The binder covers a mostly helical surface of Cmr5, a CRISPR type III-B/RAMP module-associated protein from Bacillota. The patch includes one face of a helix near the N-terminus, the loop that follows it, and a phenylalanine-containing stretch near the C-terminus.

Target sequence: MENKRKIDEYIPKAINSLSKNKKIVINGEIKSGFAGQIATFSVAVSTGSLLSAVAFFSEKKQSAVERQELMNVIYEIITGESASGNDTNNSKAVLLSYVKKKYEQTHSQKGDVGSLLDYGQLQQDILNAAIAVKLAINFFPKEKNKGENGR

The starting design is a 74-residue minibinder: SDRLIRLFLRTMEEELIKILVELREAREAGDPERAEELWDRFENLVRALKNWKENGRISDEQFEAVMAKVRAVQ

Backbone model:
């Protein structure tokens, strides 16, 4: 049950990161589509590779559902560092850079079994963070046009 | 589930209280831009919690219990 305890540890961090992200949470409501995107990310990691999934989701898109912001949330959960401290004019993808660094350590000739275990642990930590994000998203009210109080 | 609801309520209470403490510190330090950011975040979290109550995810009693503790920090 180590993963369940990690997910529970990550849930408060996910709430905190989401509540600060004005591209995901607006007026206390989450834009529709983010729950589907985080679920798709989890599947992509599980069935493909961590690096490929993070690279694909870090691609900047002009849409109502900016999936790269989910990568920023995961980065903040995993590292405890703010994703917003980077130069956004260069469109830097902080989680991708972090995962690339860990991936390259597994290819180093100075790498060893310990480096492989660290990368595997990172993948599991990111999957657990994604579950925590999905749970946190589901507790925020969803943005809606229909059924809104007509005030 | 009840466990997740209690976790979220505890988390919201703790975050709202933390924001109020940080808001007081920002005002004492003469940092109005940080104070505005903290107040905006506070409002977003209170609105989300209020919508939980309005959508039936938590009871009026649960909502008021959180807000009473938050108000006591003033």
């Amino acid at each position: 049950m180590e993963n369940k305890r990690k997910i529970d540890e990550y849930i408060p961090k996910a709430i905190n990161s989401l509540s600060k992200n004005k591209k995901i949470v607006i007026n206390g409501e989450i834009k529709s589509g983010f729950a589907g995107q985080i679920a798709t990310f989890s599947v992509a990691v599980s069935t493909g590779s961590l690096l490929s999934a993070v690279a694909f989701f870090s691609e900047k898109k002009q849409s109502a559902v900016e999936r790269q912001e989910l990568m920023n949330v995961i980065y903040e959960i995993i590292t405890g560092e703010s994703a917003s401290g980077n130069d956004t004019n260069n469109s830097k993808a902080v989680l991708l850079s972090y995962v690339k660094k860990k991936y390259e350590q597994t290819h180093s000739q100075k790498g060893d079994v310990g480096s492989l275990l660290d990368y595997g642990q990172l993948q599991q930590d990111i999957l657990n963070a994604a579950i925590a994000v999905k749970l946190a998203i589901n507790f925020f009210p969803k943005e809606k046009n229909k059924g809104e109080n007509g005030r | 589930s009840d466990r997740l609801i209690r976790l979220f309520l505890r988390t919201m209470e703790e975050e709202l209280i933390k924001i109020l403490v940080e808001l007081r510190e920002a005002r004492e330090a003469g940092d109005p831009e940080r104070a505005e950011e903290l107040w905006d975040r506070f409002e977003n979290l209170v609105r989300a919690l209020k919508n939980w109550k309005e959508n039936g995810r938590i009871s009026d009693e649960q909502f008021e219990a959180v807000m009473a503790k938050v108000r006591a920090v003033q």

All structures and binding effects here are computational predictions, with no experimental measurements behind them.

At the start, the binder's first helix lays Leu7, Phe8 and Thr11 against a target patch that includes Ile11, Pro12 and Ile15. Its second helix runs past the target's Ser19 and Asn27 toward Phe139, Phe140 and Pro141. Edits always refer to binder residues, and each variant is compared with the parent sequence, meaning the best design up to that point.

Variant 1 changes Asn44 to Tyr and is predicted to impair binding. The asparagine only grazes the target's Asn27 and Gly28, and with tyrosine no reliable complex is modelled. There may be too little room beside this loop for an aromatic ring.

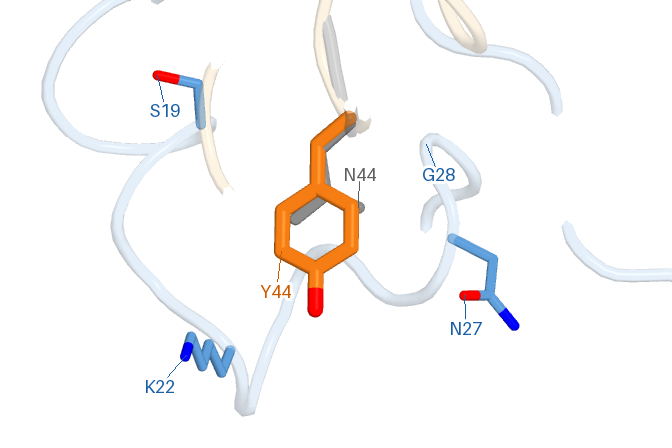
Asn44 to Tyr, overlaid on the parent's pose near Ser19, Lys22, Asn27 and Gly28, with the old side chain gray, the new one orange and target residues blue. Here and below, any dashes link polar atoms that lie close in one sampled model; only those that persist from model to model count as bonds in the text.

Variant 2, Thr11 to Glu, is expected to reduce affinity. Threonine rests on the target's Pro12 and Ile15, whereas the glutamate version finds no convincing placement. A likely reason is that these nonpolar neighbors cannot compensate a carboxylate for the water it loses.

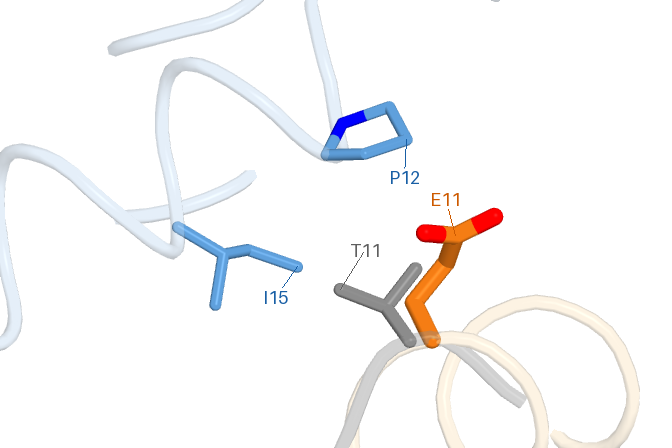
Thr11 to Glu, overlaid on the parent's pose beside the target's Pro12 and Ile15.

Variant 3 combines Ile5 to Phe, Met12 to Leu and Arg57 to Gln, and the predicted effect is negative. In the parent, Ile5 has no consistent target contact, Met12 brushes the target's Ile15, and Arg57 hydrogen-bonds to the backbone of Asn138. The variant's binding mode is uncertain. Losing the arginine's bond could matter, but the three edits cannot be separated.

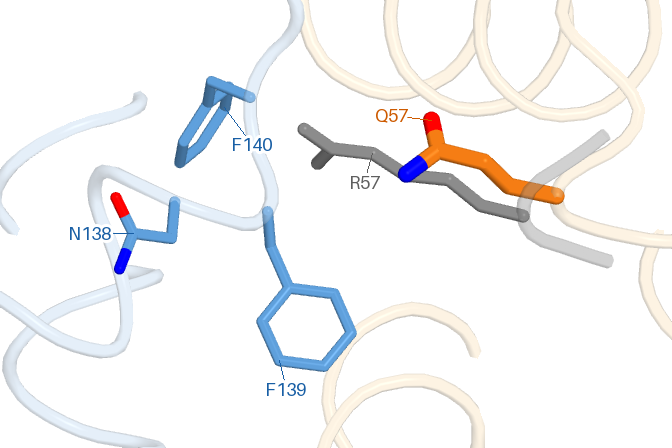
Arg57 to Gln, with the target's Asn138, Phe139 and Phe140.

In variant 4, Trp52 to Gln is expected to enhance affinity greatly. Tryptophan lies against the target's Phe139 and hydrogen-bonds to its backbone. Glutamine keeps both interactions and also bonds to the backbone of Asn138, so a slim, flexible amide appears to suit these exposed backbone groups better than a rigid indole.

Elsewhere, the binder's Asn51 gains a bond to the Phe139 backbone, Met12 settles onto the target's Ile15 and Asn44 onto Val25, while Phe8 loses touch with the target's Ile11. This variant becomes the parent sequence.

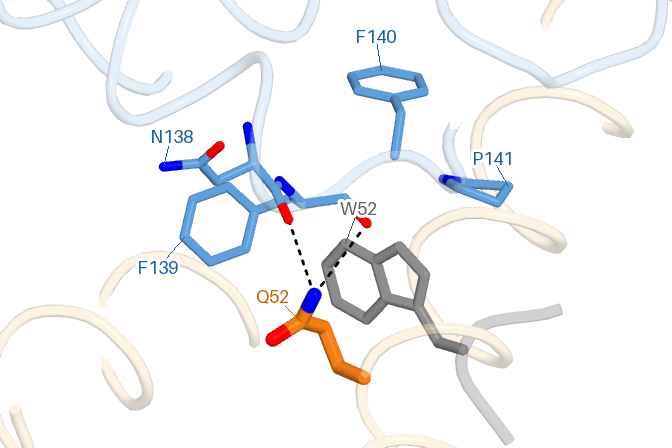
Trp52 to Gln, beside the target's stretch from Asn138 to Pro141.

Variant 5 takes Gln52 to Tyr and is predicted to impair binding severely. Glutamine's backbone bonds give way to a complex that cannot be modelled with confidence. Tyrosine probably cannot place its hydroxyl where the amide sat, and it brings back aromatic bulk.

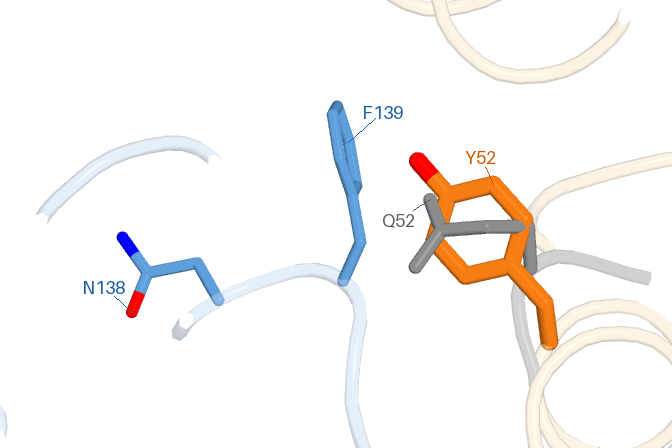
Gln52 to Tyr, with the target's Asn138 and Phe139.

For variant 6, Arg41 to Asp, the predicted effect is strongly negative. Arginine hydrogen-bonds to the target's Asn16 and lies along Lys20, while aspartate yields no dependable pose. Charge alone would suggest a gain next to a lysine, so the contacts leave this result largely unexplained.

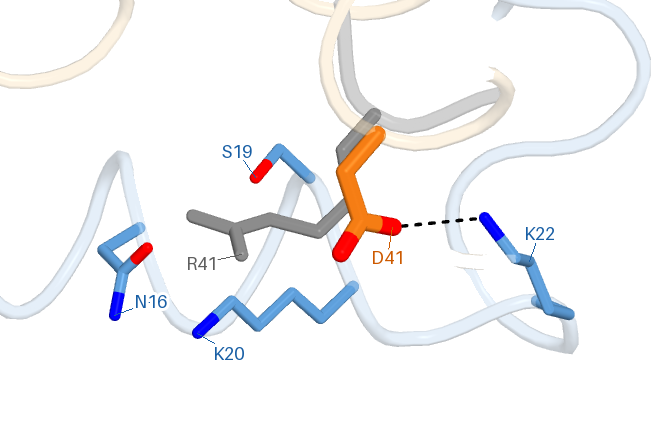
Arg41 to Asp, near the target's Asn16, Ser19, Lys20 and Lys22.

Variant 7, Leu7 to Ile, is predicted to improve binding. Both isomers contact the target's Asp8, Ile11 and Pro12, but the binder's Leu4 now reaches Leu135, and Arg3 lies against Lys4 despite their like charges. The beta-branched side chain may seat this end of the helix more snugly. Ile7 joins Gln52 in the parent sequence.

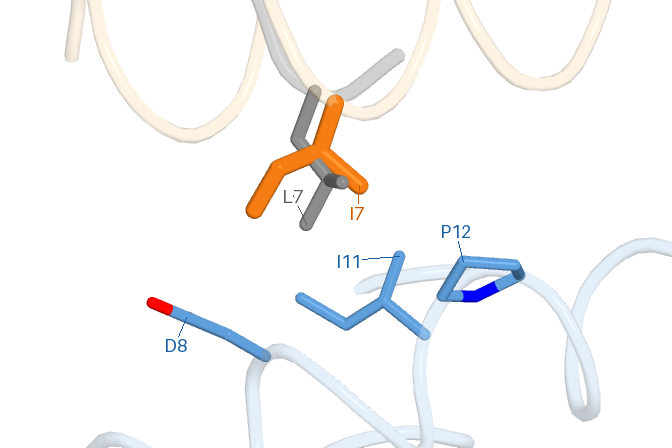
Leu7 to Ile, with the target's Asp8, Ile11 and Pro12.

Variant 8 makes the edits Ile7 to Leu, Glu15 to Leu and Asn44 to Val, with essentially no predicted change in affinity. Position 7 keeps its partners, and Leu15 makes fuller contact with the target's Asn16. Val44 trades hydrogen bonds to the Ser19 and Gly28 backbones for packing against Ser19, Val25 and Phe140. The binder's Leu4 and Arg47 lose contact with Leu135 and Asn27, respectively. Gains and losses may cancel, and the parent stays.

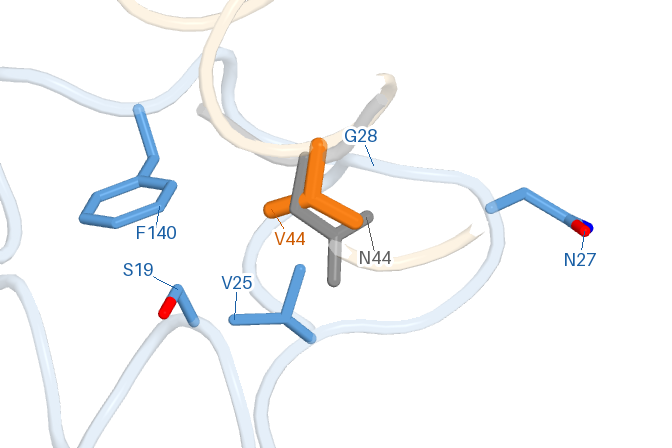
Asn44 to Val, among the target's Ser19, Val25, Asn27, Gly28 and Phe140.

With Asn51 to Phe in variant 9, the predicted effect is neutral. Asparagine bonds to the target's Phe139 backbone and touches Pro141, whereas the ring spreads over Phe139, Phe140 and Pro141. The binder's Arg47 also gains a salt bridge to Glu29, and Arg3 slips off Lys4. Nonpolar contact seems to roughly repay the lost hydrogen bond, and the edit is not kept.

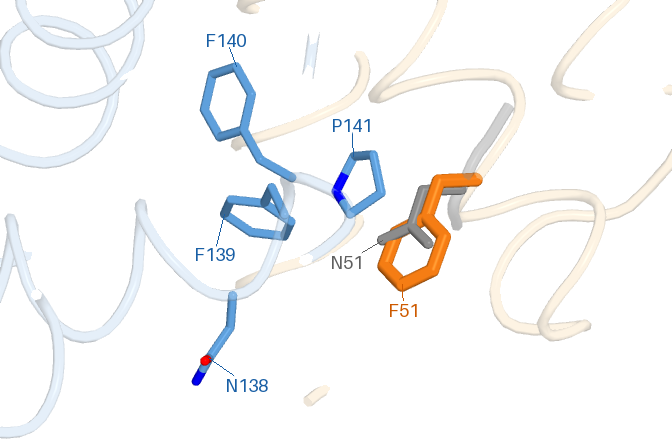
Asn51 to Phe, alongside the target's Asn138, Phe139, Phe140 and Pro141.

Variant 10 changes Ile7 to Glu and is expected to reduce affinity sharply, leaving no credible bound arrangement. The site that holds leucine or isoleucine would put a carboxylate against the target's nonpolar Ile11 and Pro12 and beside Asp8. Both desolvation and repulsion plausibly work against it.

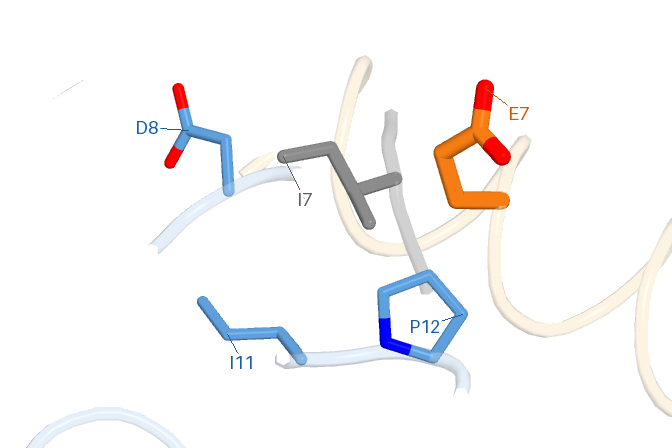
Ile7 to Glu, next to the target's Asp8, Ile11 and Pro12.

Arg47 to Glu, in variant 11, is predicted to impair binding substantially. Arginine lies across the target's Asn27 and Gly28 and bonds to the Asn27 backbone, while the glutamate version has no well-defined pose. A carboxylate cannot donate a hydrogen bond to a backbone carbonyl, and the target's nearby Glu29 may repel it.

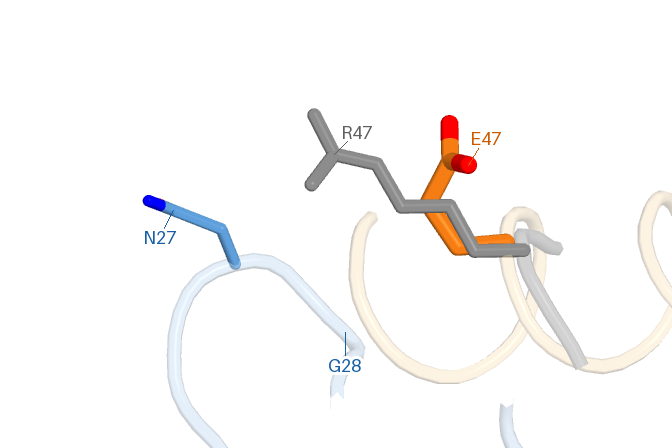
Arg47 to Glu, by the target's Asn27 and Gly28.

Variant 12 brings together Leu4 to His, Phe8 to Tyr and Gln52 to Tyr, with a large negative predicted effect. The parent's Leu4 sits on the target's Leu135, and Phe8 and Gln52 both meet Phe139, but the variant cannot be placed reliably. Tyr52 was already damaging alone, so this says little about the other two edits.

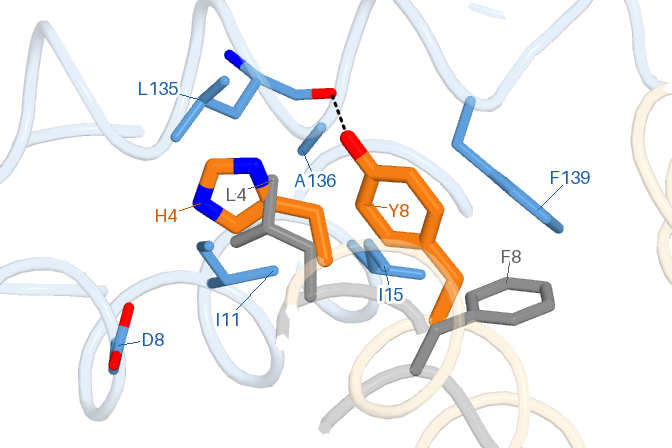
Leu4 to His and Phe8 to Tyr, with target residues including Ile11, Ile15, Leu135 and Phe139.

Variant 13 carries Arg3 to Glu, Asn44 to Met and Ala48 to Leu, and is expected to reduce affinity markedly. Glu3 gives up arginine's salt bridge to the target's Asp8 and makes no stable contact. Met44 touches Ser19 and Gly28 without asparagine's backbone bonds, and Leu48 still meets Phe140. The binder's Leu45 and Arg47 lose their packing, so the bulkier residues may be pushing the second helix away, though no single edit can be blamed.

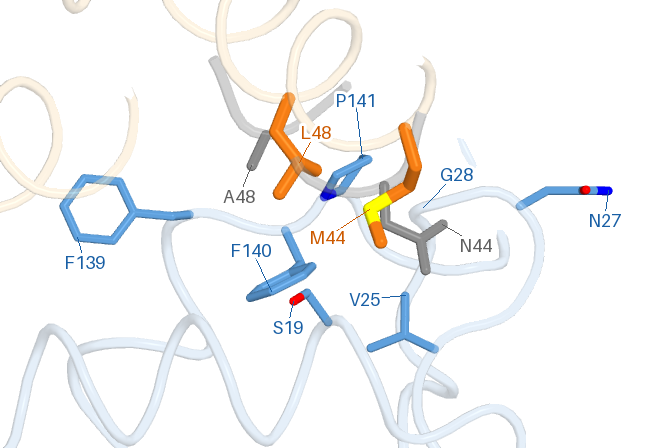
Asn44 to Met and Ala48 to Leu, with target residues including Ser19, Val25, Gly28 and Phe140.

In variant 14, Glu15 to Asn, Asn44 to Gln and Arg47 to Tyr are together predicted to impair binding heavily. No trustworthy pose emerges. Glu15 only skims the target's Asn16 in the parent, whereas Asn44 and Arg47 both bond to target backbone. Disturbing those bonds is a reasonable but unisolated explanation.

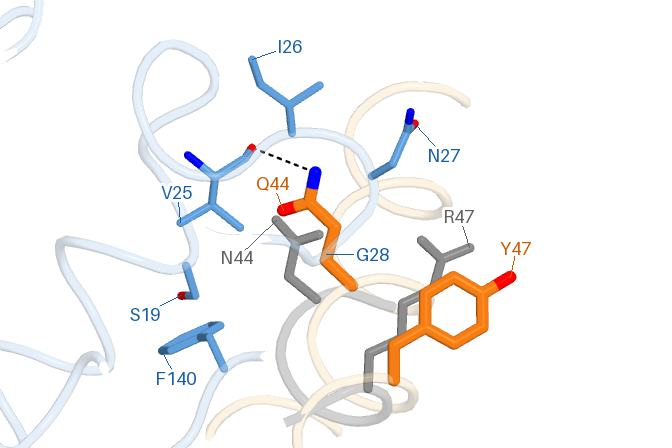
Asn44 to Gln and Arg47 to Tyr, near the target's Ser19, Val25, Asn27 and Gly28.

Variant 15 is Phe8 to Tyr alone, and the predicted effect is strongly negative. Phenylalanine rests against the target's Phe139, and adding just a hydroxyl leaves the binding mode unresolved. That group may be crowded, or buried without a hydrogen-bonding partner.

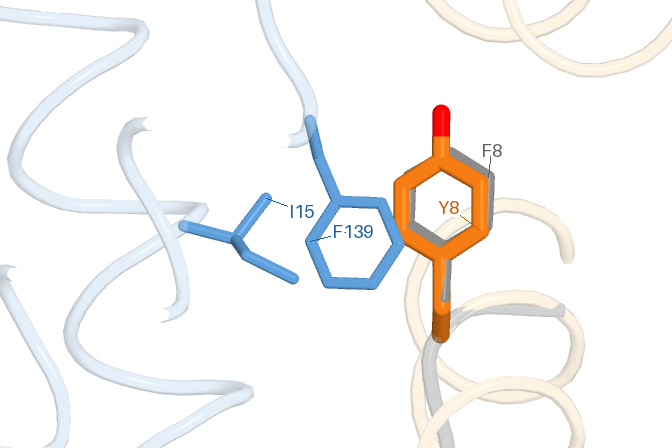
Phe8 to Tyr, with the target's Ile15 and Phe139.

Variant 16, Ala48 to Gly, is expected to reduce affinity considerably. Alanine's methyl group meets the target's Phe140, and without it the complex is no longer confidently modelled. Glycine removes that contact and probably also makes the helix less stable.

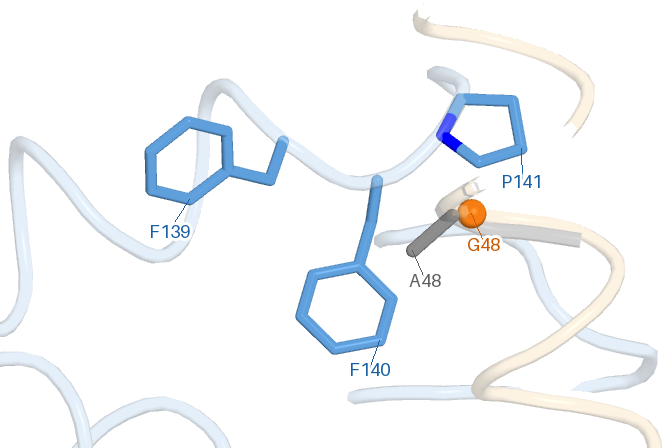
Ala48 to Gly, overlaid on the parent's pose by the target's Phe139, Phe140 and Pro141.

Variant 17 combines Arg41 to Thr, Arg47 to Lys and Asn55 to Lys, and is predicted to improve binding. Thr41 exchanges arginine's contacts with the target's Asn16 and Lys20 for packing on Ser19. Lys47 keeps the Asn27 backbone bond and the Gly28 contact, and Lys55 lightly touches Asn138, where asparagine had no steady partner. Removing a positive charge near Lys20 may help, but the credit belongs to the set. All three edits enter the parent sequence.

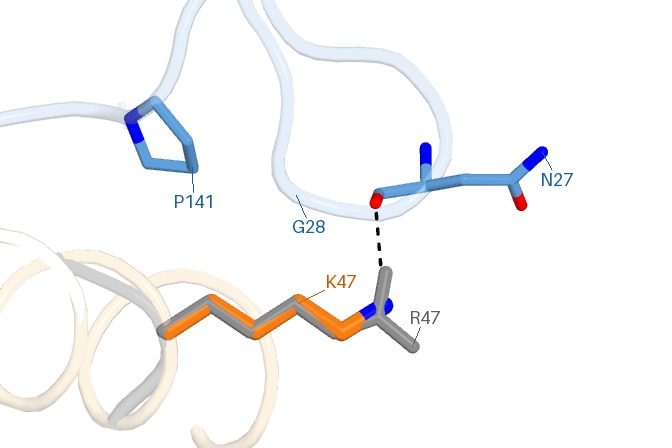
Arg47 to Lys, with the target's Asn27, Gly28 and Pro141.

For variant 18, with Glu37 to Leu, Lys47 to Val and Gln52 to Arg, the predicted effect is negative and large. The parent's Glu37 only just reaches the target's Lys22, while Lys47 and Gln52 both bond to target backbone. The variant has no secure placement. Valine's side chain cannot hydrogen-bond and arginine may be too long for position 52, so either could contribute.

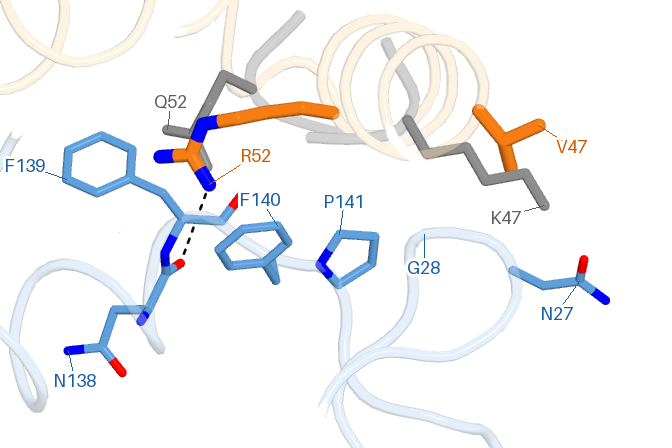
Gln52 to Arg and Lys47 to Val, with the target's Asn27, Gly28 and Asn138 through Pro141.

The best design overall is variant 17, which carries Leu7 to Ile, Arg41 to Thr, Arg47 to Lys, Trp52 to Gln and Asn55 to Lys. Its interface is modelled with confidence, and it is predicted to bind far better than the starting design.

Final sequence: SDRLIRIFLRTMEEELIKILVELREAREAGDPERAEELWDTFENLVKALKNQKEKGRISDEQFEAVMAKVRAVQ

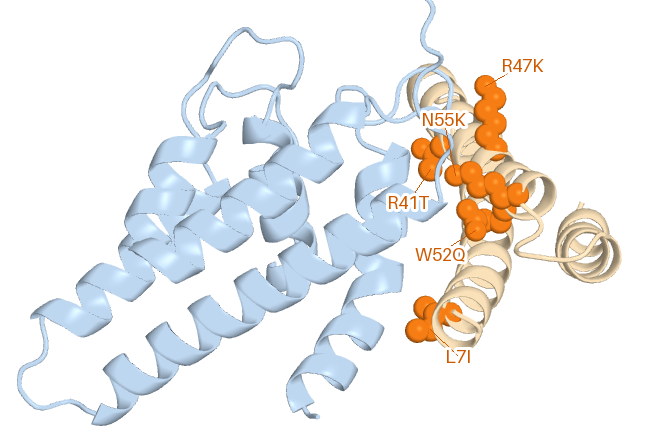
The final complex, with the target pale blue, the binder pale orange and the side chains that differ from the start as orange spheres.

On the binder's first helix, the predictions favor uncharged packing: isoleucine at 7 against the target's Ile11 and Pro12, phenylalanine at 8 against Phe139, and threonine at 11 over Pro12 and Ile15. The binder's Arg3 pairs with Asp8 and its Leu4 covers Leu135, although neither is tested alone.

On the second helix, they favor side chains that hydrogen-bond to the target's backbone. Glutamine at 52, facing Asn138 and Phe139, gives the largest predicted gain, supported by asparagine at 44 and lysine or arginine at 47 along the Asn27 loop. Alanine at 48 supplies a small contact with Phe140, threonine at 41 is accepted near Ser19, and position 51 takes either asparagine or phenylalanine. The predictions argue against acidic residues at 7, 11, 41 and 47, tyrosine at 8, 44 and 52, and glycine at 48.